Mutating a minibinder against a Sphingobacterium ACT domain-containing protein

The target, an ACT domain-containing protein from Sphingobacterium, or possibly one domain of it: MTSKLFNISCKSSNETLVRILLYVSKTDYNICTMSQSSTDVQDVKLITLELEIDARSIDRFIEEILQLDGVLDVAVSFGSVLHIATYQMSCNSNTFDILHRIKSHNTHIINIEADKLLIVHIASEKDIRLLYNKLDNKSLLSFCQQPIAIGRPLSWDKVI

The starting minibinder, 66 residues long: NLFPFPDSLPNFQPLSSSEAPEIGELIEREVREEFADSGDPEEKEEVLAKAKKLLQLLATGSRVRN

Co-folded model of the target and the binder:
Amino acid sequence: MTSKLFNISCKSSNETLVRILLYVSKTDYNICTMSQSSTDVQDVKLITLELEIDARSIDRFIEEILQLDGVLDVAVSFGSVLHIATYQMSCNSNTFDILHRIKSHNTHIINIEADKLLIVHIASEKDIRLLYNKLDNKSLLSFCQQPIAIGRPLSWDKVI
Amino acid sequence: NLFPFPDSLPNFQPLSSSEAPEIGELIEREVREEFADSGDPEEKEEVLAKAKKLLQLLATGSRVRN
Repeated sequence: MTSKLFNISCKSSNETLVRILLYVSKTDYNICTMSQSSTDVQDVKLITLELEIDARSIDRFIEEILQLDGVLDVAVSFGSVLHIATYQMSCNSNTFDILHRIKSHNTHIINIEADKLLIVHIASEKDIRLLYNKLDNKSLLSFCQQPIAIGRPLSWDKVI
Repeated sequence: NLFPFPDSLPNFQPLSSSEAPEIGELIEREVREEFADSGDPEEKEEVLAKAKKLLQLLATGSRVRN
């Protein structure tokens, strides 16, 4: 049993969210992460759900979620899941040290404030773990990691 | 080569402090109605506990620090 990432496109209403939450809460699956995001389609949001599920159960899970009123689409990722990691670092006197530590990783640097850096890293869980271990010191002010949702463009389904 | 964010990456929207209690009340109502006549009290409590955990995940944005 391995974790799988599901992307649920749904109507942006509390009733639809409640239906999804209740269904998932009645399952025995172990829920690893759950998040919601806005989309570029008005009144449509994306629910990203990572849970441990047998490969044999995936199609049934998708079908049952699709039957919920307000759910528009469900997609599953079968490959390695990419994550987005963000580091807020204090960069007073140690900016060169931070830059050296991230040098071999694919990162973006966004300076939020004069004495702080926001570092963004999109990678596999393993590669994120490697960088986290390099940056886990007193300069690390905050860290957040979430799986990246790869949703289908809803306009394709509606146009066709 | 530096990777920009994908153009289609959704903006994360954690539940607000006002949305989470409202959704929690809706969930409690639906569970009460579903389990009203012949529901197993143990199953009812398990469903409510799991739903509260999921609401917390949606509200906090899944921050992690090792």

The binder's second and third helices lie against a target helix bearing Val18, Leu21, Ser25 and Lys26, and the third also reaches target Ile31 and Met34. A binder loop makes backbone hydrogen bonds with the target strand at Gln36 and Ser38.

All structures here, and all gains, losses and neutral effects, are computed estimates rather than measurements. Each step mutates the parent, the best design so far. Residues belong to the binder unless identified as the target's.

1. Carrying P10H, the design is predicted to bind no differently from the parent. Pro10, in a loop, only grazes target Ser37 and Ser38, and histidine grazes Ser38 alone, so little seems to be at stake. Proline stays.

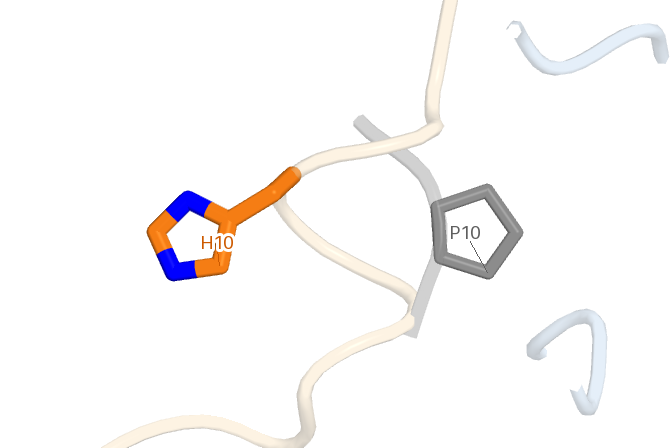
P10H, with the old binder laid onto the new pose, the old side chain gray and the new one orange; target residues, otherwise blue, are too distant to draw. The close-ups each come from a single predicted structure, whose polar contacts are dashed; the text goes by what most predictions agree on, which may be fewer bonds.

2. If the binder takes on Q13E, its engagement with the target is expected to be preserved. This loop residue bonds to target Gln36 through its backbone, as glutamate also does. It gains a salt bridge with target Lys45 and loses packing against target Ser37, with no net benefit, and Gln13 is retained.

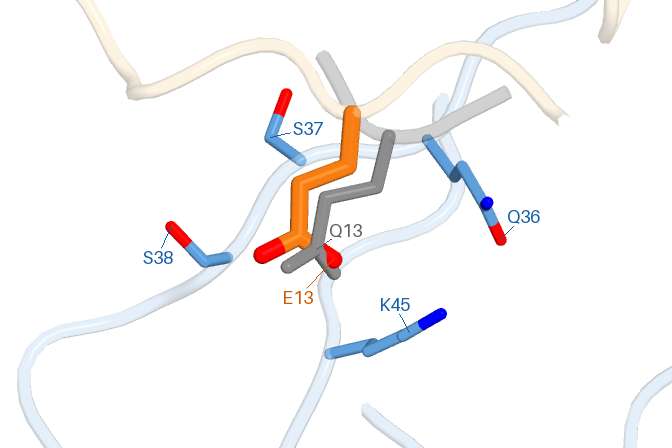
Q13E beside target Gln36, Ser37, Ser38 and Lys45.

3. Predicted binding with N11K+L58F+V64L+R65I worsens. On the third helix, Leu58 fits among target Leu17, Leu21, Met34, Ser35 and Gln36. Phenylalanine loses target Leu21, and nearby Leu55 and Leu57 also lose contacts, suggesting that the ring fits poorly. The loop mutations largely keep their contacts but cannot be ruled out as causes. The parent stands.

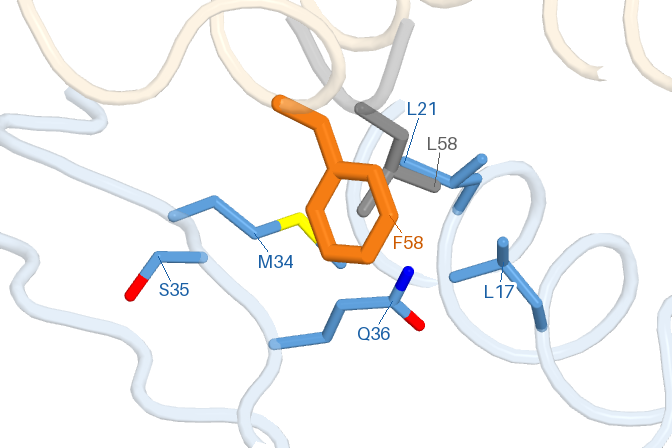
L58F among target Leu17, Leu21, Met34, Ser35 and Gln36.

4. With L2N, the design is predicted to be as strong a binder as the parent. Neither leucine nor asparagine makes a lasting target contact from this spot near the chain's start, which may explain the indifference. Leu2 remains.

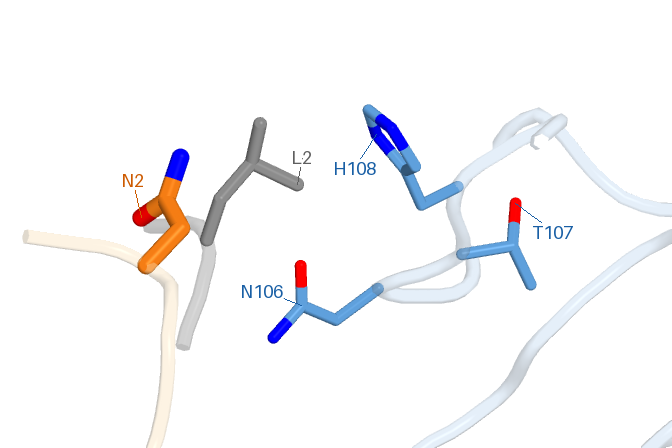
L2N near target Asn106, Thr107 and His108.

5. If the binder takes on F5Y+E30W+L54I+S62Y, its engagement is expected to be impaired. Tyr5 gives up the contacts Phe5 makes from the first helix with target Val120 and Ile122. Ile54, branched closer to the backbone than leucine, loses target Val24, and its third-helix neighbours lose packing too. Trp30 spreads across the target helix and Tyr62 makes a backbone bond with target Gln145, but these gains apparently cannot compensate. The set is dropped.

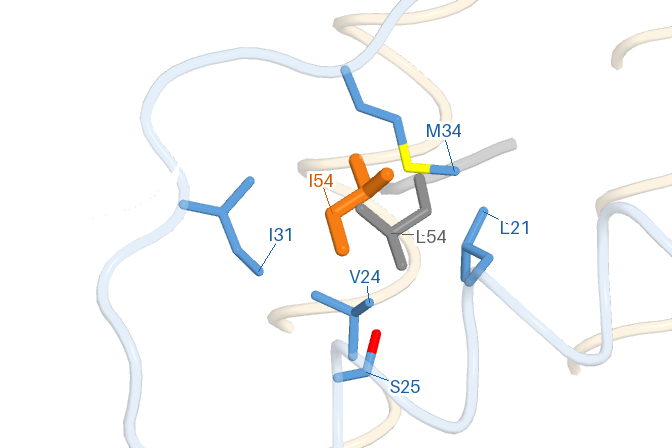
L54I among target Leu21, Val24, Ser25, Ile31 and Met34.

6. Computed binding with F5W+N11D+E22L+E34I worsens sharply. Trp5 adds contacts with target Asn106 and His108, and Asp11 adds a hydrogen bond to target Ser38. On the second helix, Leu22 loses a faint touch on target Asn14, while Ile34 trades the salt bridge with target Lys26 for packing against target Leu22. The lost charge pair is a plausible cause, though not isolated. None is kept.

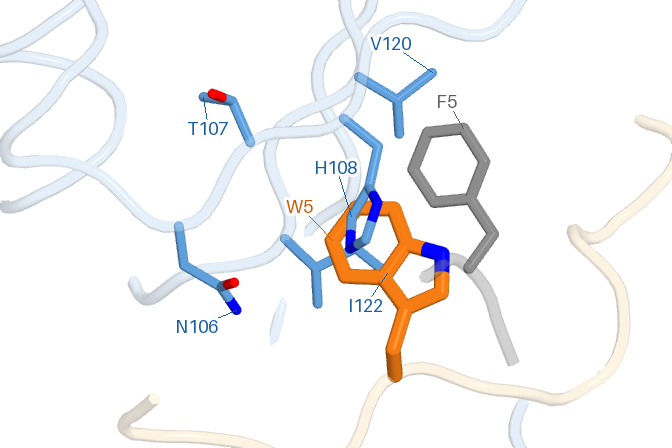
F5W, with the old binder laid onto the new pose, near target Asn106, His108, Val120 and Ile122.

7. Carrying N11F+Q13I+V47T+L54E, the design is predicted to be a weaker binder than the parent. The loop's backbone bonds survive, and position 47 shifts from target Lys26 to Ser25. Glu54 hydrogen-bonds to the backbone of target Ser25 but puts a carboxylate among target Leu21, Val24, Ile31 and Met34. Burying a charge in such oily surroundings is usually costly and may be so here. The parent is unchanged.

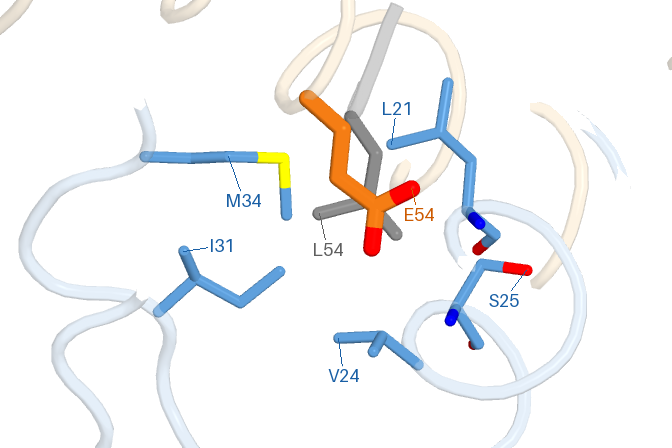
L54E among target Leu21, Val24, Ser25, Ile31 and Met34.

8. If the binder takes on G61P, its engagement is expected to be enhanced. Both glycine and proline merely brush target Cys144 and Gln146, so contacts do not explain the gain. Proline restricts backbone motion and may steady the loop after the third helix. This variant becomes the parent.

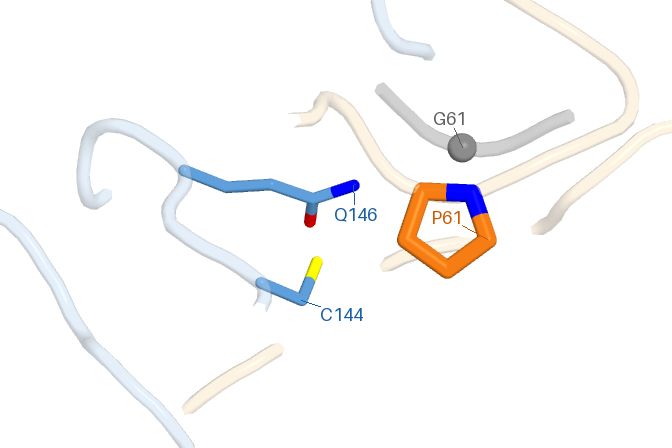
G61P beside target Cys144 and Gln146.

9. Predicted binding with P10K holds. In the new parent, Pro10 skims target Ile84, whereas lysine finds no stable partner. As with histidine earlier, the position appears tolerant, and the mutation is not adopted.

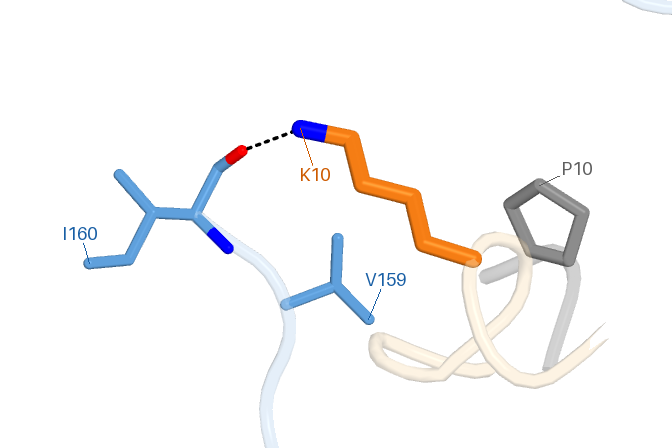
P10K, with the old binder laid onto the new pose, near target Val159 and Ile160.

10. Carrying P14K+L54F, the design is predicted to be a much weaker binder than the parent. Loop position 14 stays in slight contact with target Gln36. Phe54 loses target Leu21 and picks up Ser25, and the whole binder shifts, parting Ile27 from target Leu21 and Lys50 from the backbone of target Tyr29. The ring may be too bulky for leucine's place. Both mutations are discarded.

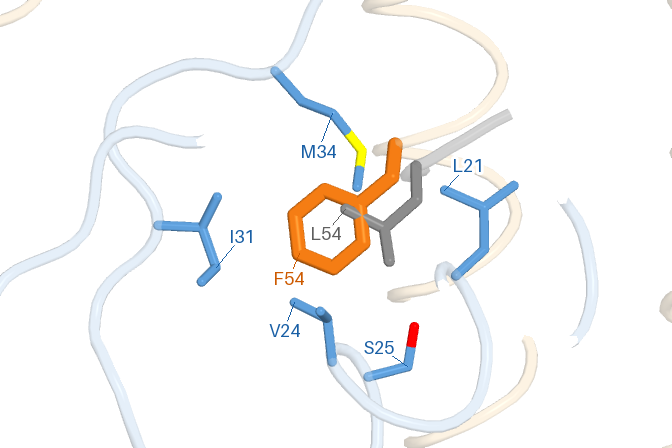
L54F among target Leu21, Val24, Ser25, Ile31 and Met34.

11. If the binder takes on F3Y+F12Y+E34K+R63K, its engagement is expected to be severely impaired. Lys34 puts a positive charge beside target Lys26, presumably turning attraction into repulsion. The loop tyrosines may contribute, since Tyr3 loses target Ile110 and Tyr12 loses target Pro147. Lys63 gains a hydrogen bond to target Tyr132, but the set is rejected.

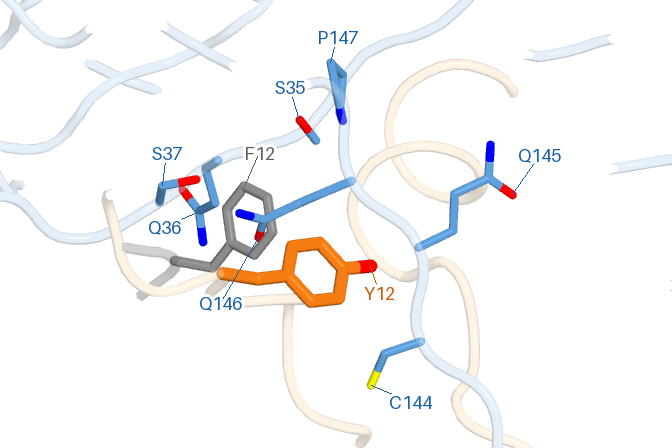
F12Y near target Ser35, Gln36, Ser37, Gln146 and Pro147.

12. Modelled binding with F12L+I27T+L58E+V64L worsens greatly. The variant cannot be placed reliably on the target, so its contacts are unknown. In the parent, Ile27 and Leu58 both rest against target Leu21, and making them polar plausibly undermines that hydrophobic patch. Leu12 also removes a ring that lies against target Ser35, Gln146 and Pro147, while Val64 is peripheral. The parent stays.

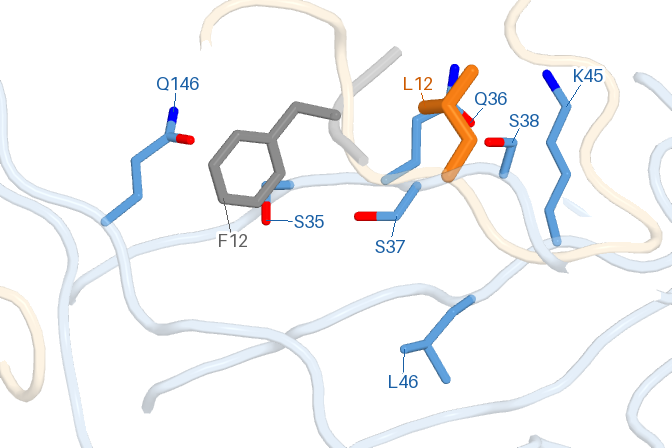
F12L, with the variant laid onto the earlier design's pose, near target Ser35, Gln36, Ser37 and Gln146.

13. Carrying N11D+E22M+E34S+V64I, the design is predicted to bind far more weakly than the parent. Asp11 again adds a hydrogen bond to target Ser38, and positions 22 and 64 have little contact to lose. Ser34 abandons the salt bridge with target Lys26. Its loss again accompanies a large drop, which points to Glu34, although N11D is also shared with step 6. Nothing carries forward.

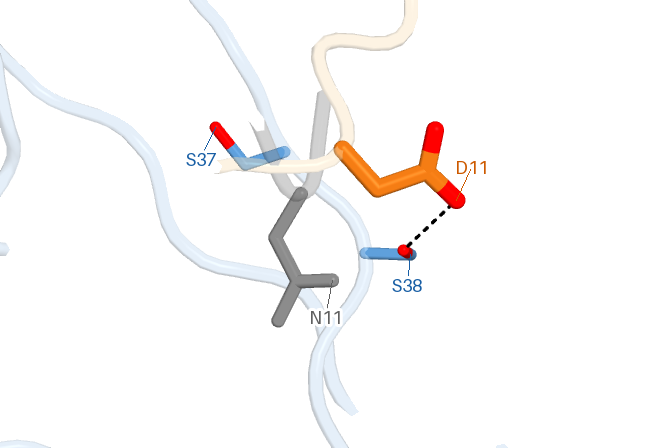
N11D beside target Ser37 and Ser38.

14. If the binder takes on P6I+E46R, its engagement is expected to be enhanced. On the first helix, Ile6 reaches target Val120, where proline has no lasting contact, and Leu2 now meets target His108. Neither glutamate nor arginine at third-helix position 46 touches the target steadily, though the charge reversal could act at a distance. The credit cannot be divided, and both mutations join the parent.

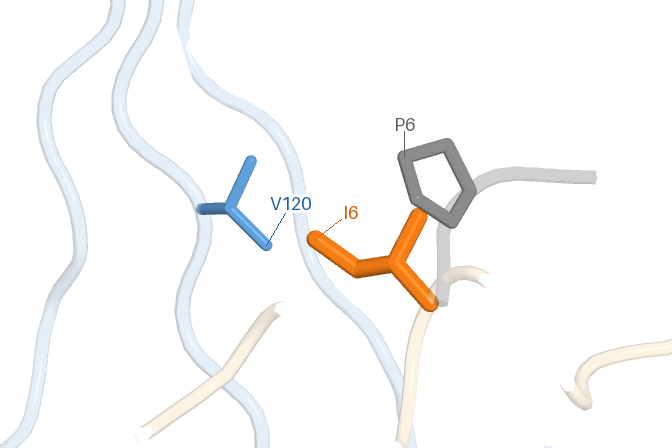
P6I, with the old binder laid onto the new pose, beside target Val120.

15. Predicted binding with F5L+E30A+K50H+L58I worsens steeply. Leu5 loses target Ile122, Ile58 loses target Leu21, and Ala30 trims an already faint contact. Lys50 bonds to the backbone of target Thr27 and Tyr29, whereas the shorter histidine reaches target Ser25 and Thr27. Thinner hydrophobic packing and altered hydrogen bonding may both matter. The set is discarded.

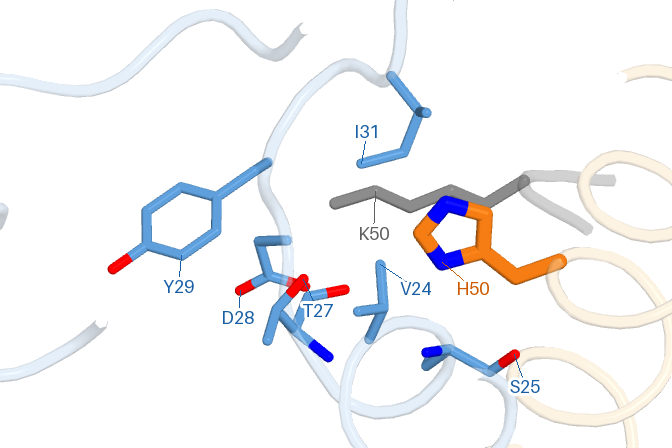
K50H among target Ser25, Thr27, Asp28, Tyr29 and Ile31.

16. With L15H+L26E, the design is predicted to be a far weaker binder than the parent. His15 loses leucine's light contact with target Leu17 and Gln36, and the nearby backbone bond between Asn11 and target Ser38 disappears. On the second helix, Glu26 still meets target Val18, but sets a charge against a nonpolar side chain. Either mutation could be responsible, and neither is kept.

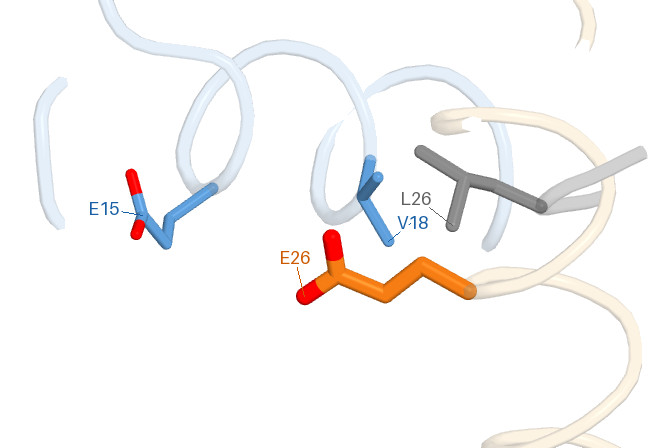
L26E beside target Glu15 and Val18.

17. If the binder takes on L2E, its engagement is expected to be preserved. Leu2 lies against target His108 and Val120 in this parent, and glutamate lets go of them. Those contacts seem to contribute little, in keeping with step 4. The parent is retained.

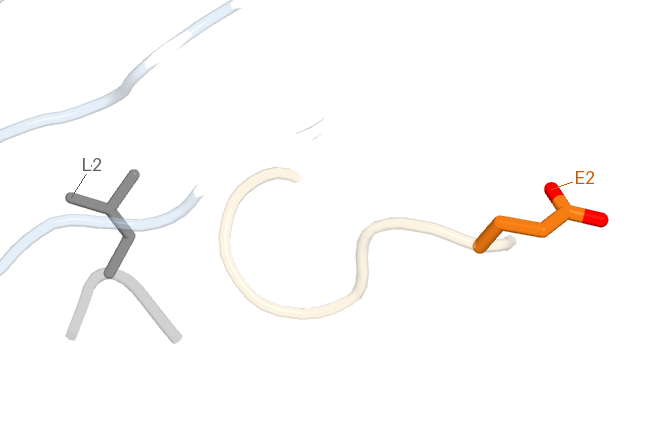
L2E, with the old binder laid onto the new pose and no target residue near enough to draw.

18. Computed binding with V64S holds. Neither side chain has a settled target contact from the binder's tail, and the accompanying separation of Leu2 from target His108 has no evident cost. Val64 stays.

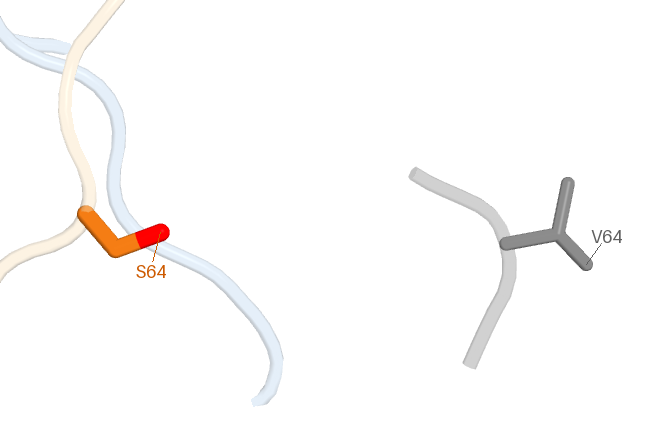
V64S, with the old binder laid onto the new pose and no target residue within drawing range.

19. Carrying F12L+L26P+L57M+R63A, the design is predicted to be a stronger binder than the parent. Flexible Met57 keeps leucine's contacts with target Thr33 and Met34 and adds target Ile31. Pro26 remains a nonpolar partner for target Val18, while hydrogen bonds appear from Glu22 to target Asn14 and from Arg46 to the backbone of target Thr27. These gains may outweigh the losses of target Ile84 and Pro147 at Leu12 and target Tyr132 at Ala63. No single mutation can be credited, and all are adopted.

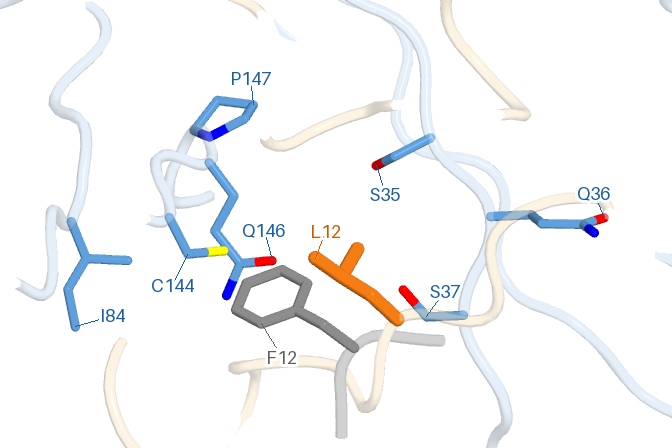
F12L near target Ser35, Ile84, Gln146 and Pro147.

The best design carries P6I+F12L+L26P+E46R+L57M+G61P+R63A. It is predicted to bind far better than the starting design, and its interface is modelled with confidence.

Its sequence: NLFPFIDSLPNLQPLSSSEAPEIGEPIEREVREEFADSGDPEEKERVLAKAKKLLQMLATPSAVRN

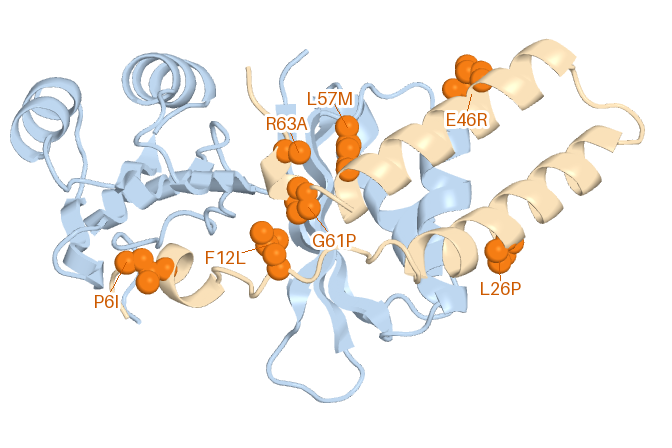
The final complex, with the target pale blue, the binder pale orange and the side chains that differ from the start as orange spheres.

The predictions favor a binder that covers target Val18, Leu21, Val24, Ile31 and Met34 with closely fitting nonpolar side chains, here Pro26, Ile27, Leu54, Met57 and Leu58. Leucine looks best suited to positions 54 and 58: every variant with phenylalanine, isoleucine or glutamate at either fares worse, though always alongside other mutations.

Around that patch, they favor an acidic residue at 34 facing target Lys26, and long basic side chains at 46 and 50 reaching the target backbone between Lys26 and Tyr29. In the final model, Arg46 also forms a salt bridge with target Asp28. Positions 11 and 13 hold the target strand through their backbones, with bonds that survive several side-chain changes. Proline at 61 is the only gain traced to a single mutation, while Ile6 and Met57 arrive within favorable combinations.

The predictions argue against removing or reversing the charge at 34, and against adding acidic side chains at 26, 54 or 58. The single mutations tried at 2, 10, 13 and 64 make little computed difference, and extra contacts at the rim do not appear to make up for a disturbed center.